Single substitutions in a nanobody designed against an actinomycete glycosyl transferase

The target was a glycosyl transferase from Actinomycetes, or possibly one domain of it: MNIFFYWSGQEFDFSNYLAVASAARHTSGADVVVVVDERPVDNVHFRRVERLPGVTVEPLSLASLVSPELRLLYHRMRFVAHRSDLVRLALLAKYGGMYLDTDTLTAGDLSRTPEVLLLEDGKIVYLGCFALPAGHPVLTATLAALEAMPEADLDVYQSIIHLWTRIVRQRSPTVEFGDHDAYFPVHWKNWEDVFTERRPVDSIQVLHHYGYYSRQYTRTMDEEWVNSNDCLFSDLARPLLRDLRRLGW

The starting binder was a nanobody of 121 residues: EVKLVESGGGLVQPGGSLRLSCAASGRTSDVLLYGWYRQTPGKQRDLVAGILADGSTEYGDSVKGRFTISRDNTKNTVYLQMNSLKPEDTAVYYCAAYKPEDSFSDLTVYWGQGTQVTVSS

The site combined aromatic target residues (F79, Y157, W188, Y212 and Y213) with a largely polar patch around E120, D121, K123 and H162. The nanobody's first two binding loops, CDR1 and CDR2, lay against the tyrosines, CDR3 reached W188 and the polar patch, and framework residues Y37 and L47 met target D155. Residues are numbered sequentially along each chain, without an antibody numbering scheme.

Every structure and outcome described here was computed rather than measured. Each variant was compared with its parent sequence, the best design up to that point.

With the substitution F104Y in CDR3, affinity for the target was predicted to stay roughly put. Phenylalanine had rested against target W188, H208, Y210 and Y213, with its backbone hydrogen bonded to E120. Tyrosine kept these contacts and added a hydrogen bond to the backbone of target Y212. A new hydrogen bond may only repay the cost of taking a hydroxyl out of water. F104 was retained.

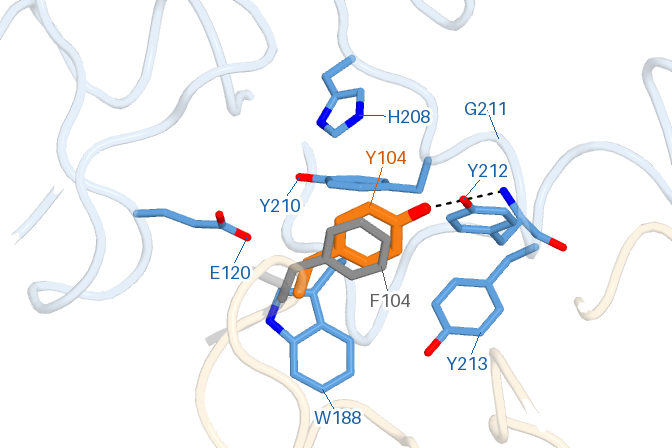
F104Y, with the old side chain in gray, the new one in orange, and target residues including E120, W188, Y212 and Y213 in blue. Here and below, any dashes link polar atoms that lie close in one sampled model; the discussion ignores those that don't recur across predictions.

F104H greatly weakened predicted binding. Histidine lost the contact with target H208 and the binder shifted, breaking hydrogen bonds from its D30 to target Y213 and from its Y37 to target D155. The more polar ring may have been poorly suited to these aromatic surroundings. The variant was discarded.

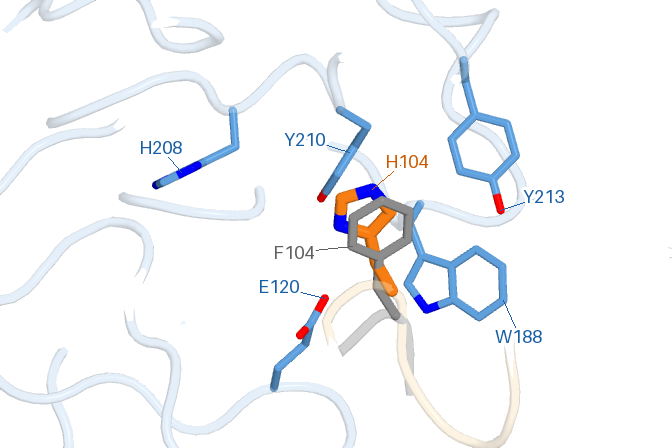
F104H among target E120, W188, H208, Y210 and Y213.

With L32I in CDR1, modelled binding improved. Leucine had touched target Y213, whereas isoleucine reached Y212 as well. The two side chains are equal in size and both hydrophobic, so the gain probably came from shape, with a branch nearer the backbone fitting the adjacent tyrosines better. This variant became the parent sequence.

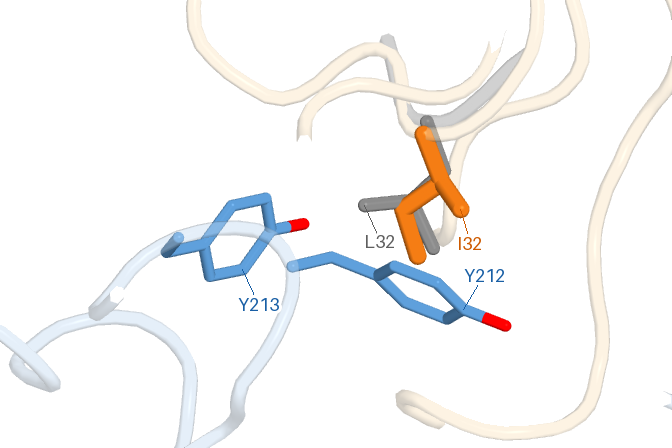
L32I beside target Y212 and Y213.

In silico, L33M in CDR1 lowered affinity sharply. Leucine had lain against target F79 and Y157, but methionine only grazed Y212, and the repositioned binder lost the contacts between its D30 and target Y213. A flexible, unbranched chain apparently could not replace leucine against these rings. L33 was kept.

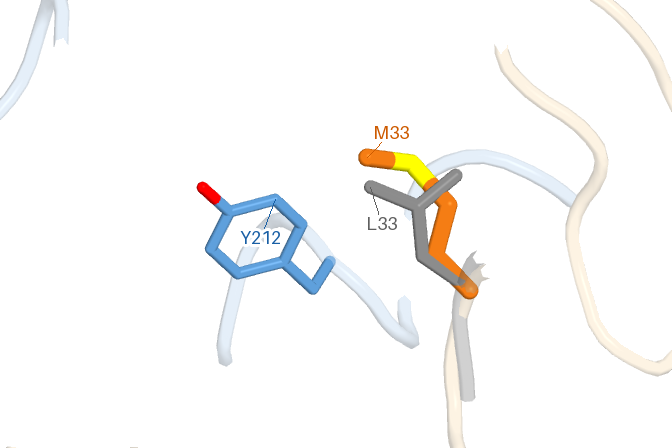
L33M near target Y212, with the parent binder superposed on the variant's pose.

In the case of D106N in CDR3, affinity was expected to fall steeply. Aspartate had formed a salt bridge with target K123, touched I124 and hydrogen bonded to H162. Asparagine preserved the contacts with I124 and H162, but the salt bridge vanished and the binder moved. Because the two residues are nearly identical in shape, the missing charge was the likely cause. The parent sequence stood.

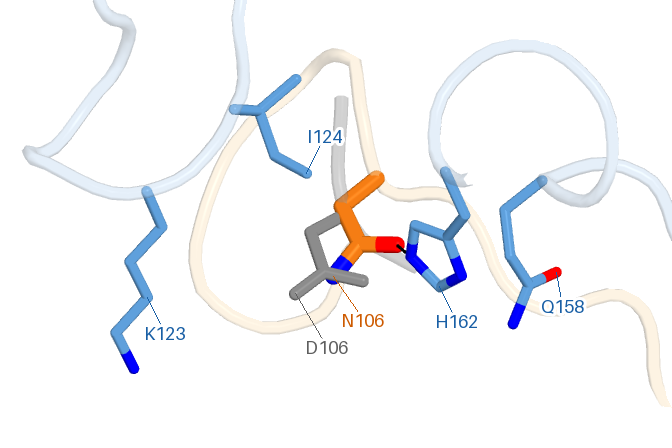
D106N with target K123, I124, Q158 and H162.

Y98R in CDR3 severely weakened computed binding. Tyrosine had packed against target Y157 and Q158. Arginine still touched Y157 and found a hydrogen bond to target Y212, but it gave up Q158 and the pose changed. The new bond seemed a poor exchange for the broad surface of a ring, and Y98 remained.

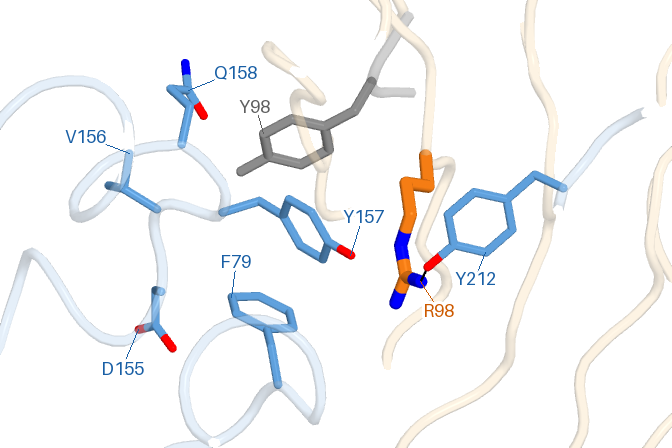
Y98R with target F79, D155, Y157, Q158 and Y212.

With F104M, predicted binding held about steady. Methionine stayed against target W188 and Y213 but lost H208, Y210 and the backbone hydrogen bond to E120. Meanwhile binder S103 gained a hydrogen bond to target E120, and binder S105 settled against target I124, perhaps compensating. The substitution was not adopted, but it suggested that position 104 did not need an aromatic ring.

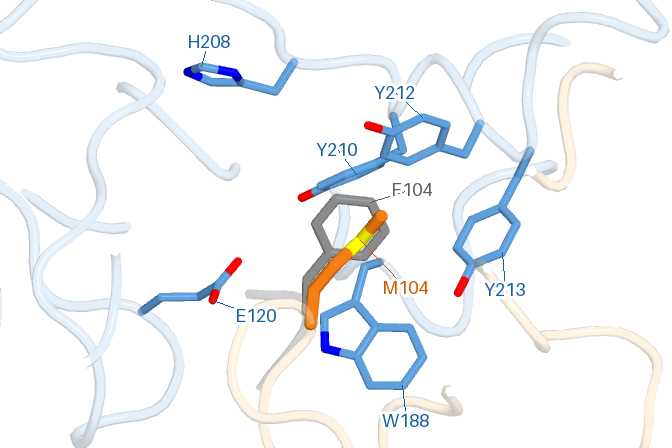
F104M among target E120, W188, H208, Y210 and Y213.

In silico, S103G in CDR3 did not appreciably alter affinity. Serine had leaned on target D121, while glycine merely brushed E120, D121 and W188. The serine side chain thus appeared to contribute little in this parent sequence, which was left unchanged.

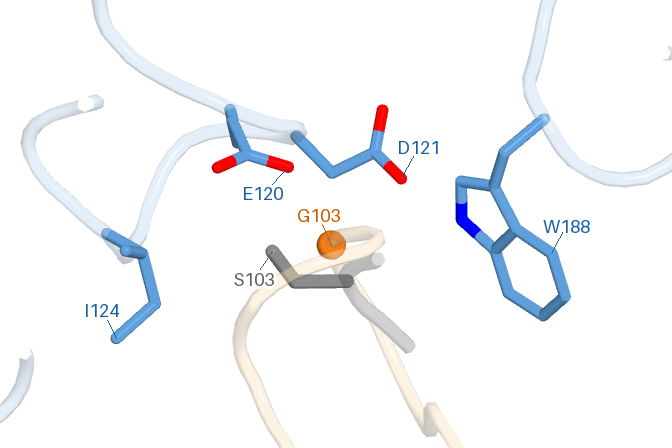
S103G near target E120, D121, I124 and W188.

After L52I in CDR2, affinity was predicted to decrease greatly. Leucine had spanned target Y157 and Y212, but isoleucine touched only Y212. Binder L33 also lost target Y157, and binder Y37 lost its hydrogen bond to target D155. The exchange that helped at position 32 was rejected here, probably because the earlier branch fitted this surface less well.

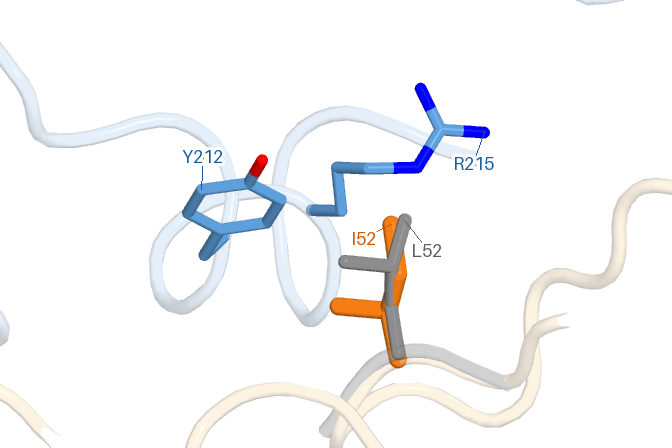
L52I near target Y212 and R215, with the parent binder superposed on the variant's pose.

P100L in CDR3 made modelled binding much weaker. Leucine kept proline's contact with target W188 and added Y213, yet the binder shifted and its D30 came away from that same tyrosine. Proline may have been holding the loop in shape, or leucine may have crowded CDR1. P100 was retained.

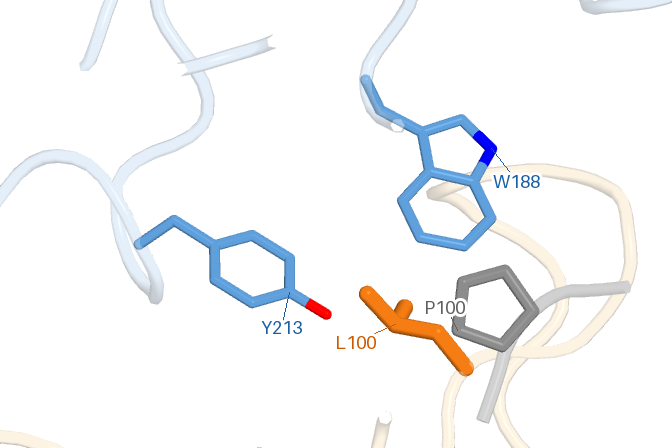
P100L beside target W188 and Y213.

With D106L, computed binding weakened substantially. Leucine maintained the contact with target I124 but could form neither the salt bridge to K123 nor the hydrogen bond to H162. Together with D106N, this pointed to a need for negative charge here, and the aspartate stayed.

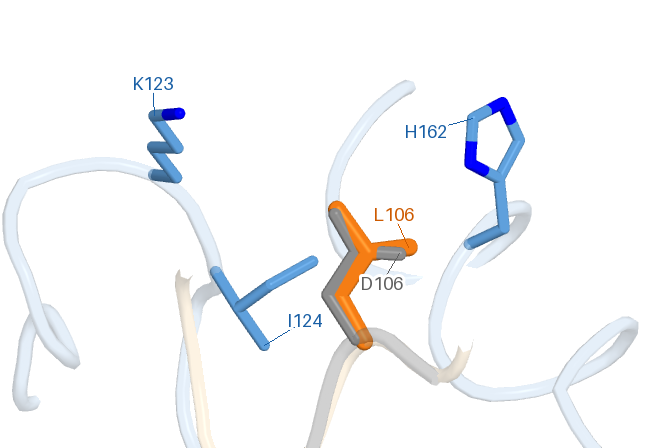
D106L with target K123, I124 and H162.

In silico, S103R lowered affinity drastically. Serine had sat against target D121, and the nearby acidic residues might seem to invite a positive charge. However, the variant could not be placed reliably on the target, so its contacts offered no explanation. Arginine may simply have been too large. It was not carried forward.

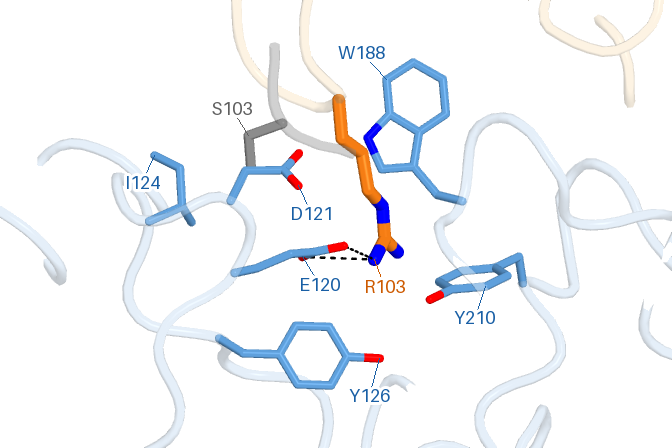
S103R with target E120, D121, I124, Y126 and W188.

In the case of F104P, affinity was expected to increase. Proline packed against target E120 and W188, giving up H208, Y210, Y213 and the backbone hydrogen bond to E120. As with methionine, binder S103 bonded to target E120 and binder S105 met target I124. Binder Y98 also gained a hydrogen bond to the backbone of target D155, although binder L52 lost target Y212. Proline's rigid ring may have steadied a favorable loop conformation that methionine only permitted. This variant became the parent sequence.

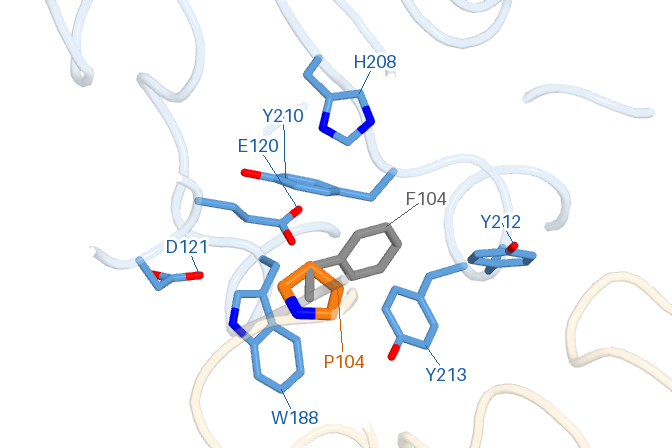
F104P among target E120, D121, W188, H208, Y210 and Y213.

S103W was predicted to weaken binding greatly. Serine now hydrogen bonded to target E120 and lay against both E120 and D121. With tryptophan, no dependable binding geometry emerged from which to read contacts. Since glycine had been tolerated and arginine had not, excess bulk was the plausible cause. S103 was kept.

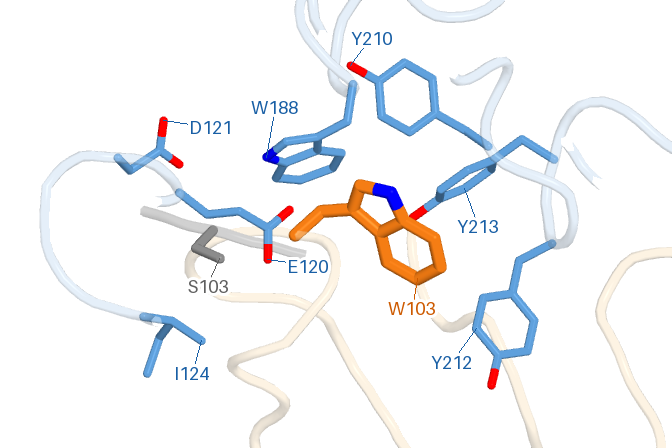
S103W with target E120, D121, I124, W188 and Y210.

The best design overall carried L32I/F104P, had a confidently modelled interface and was predicted to bind better than the starting nanobody.

Its sequence was: EVKLVESGGGLVQPGGSLRLSCAASGRTSDVILYGWYRQTPGKQRDLVAGILADGSTEYGDSVKGRFTISRDNTKNTVYLQMNSLKPEDTAVYYCAAYKPEDSPSDLTVYWGQGTQVTVSS

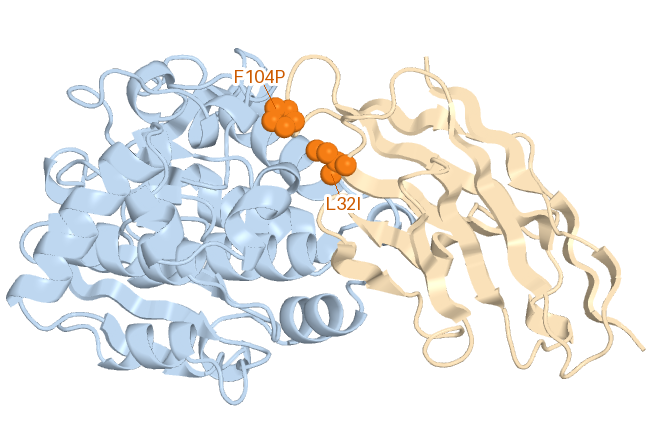
The whole final complex, with the target in pale blue, the binder in pale orange and the side chains introduced by L32I/F104P as orange spheres.

The predictions favored a binder that met this target's aromatic residues with precisely shaped hydrophobic side chains: isoleucine at 32 against Y212 and Y213, leucines at 33 and 52 against Y157, and tyrosine at 98 against Y157 and Q158. In CDR3 they also favored prolines at 100 and 104 beside target W188, a small residue at 103, and aspartate at 106 to pair with target K123 and H162. The contacts from binder D30 to target Y213 and from binder Y37 to target D155 were not tested directly, but their loss accompanied several large setbacks. The predictions argued against bulk at 103, a neutral residue at 106, histidine at 104, arginine at 98 and leucine at 100, and even against the conservative changes to methionine at 33 and isoleucine at 52.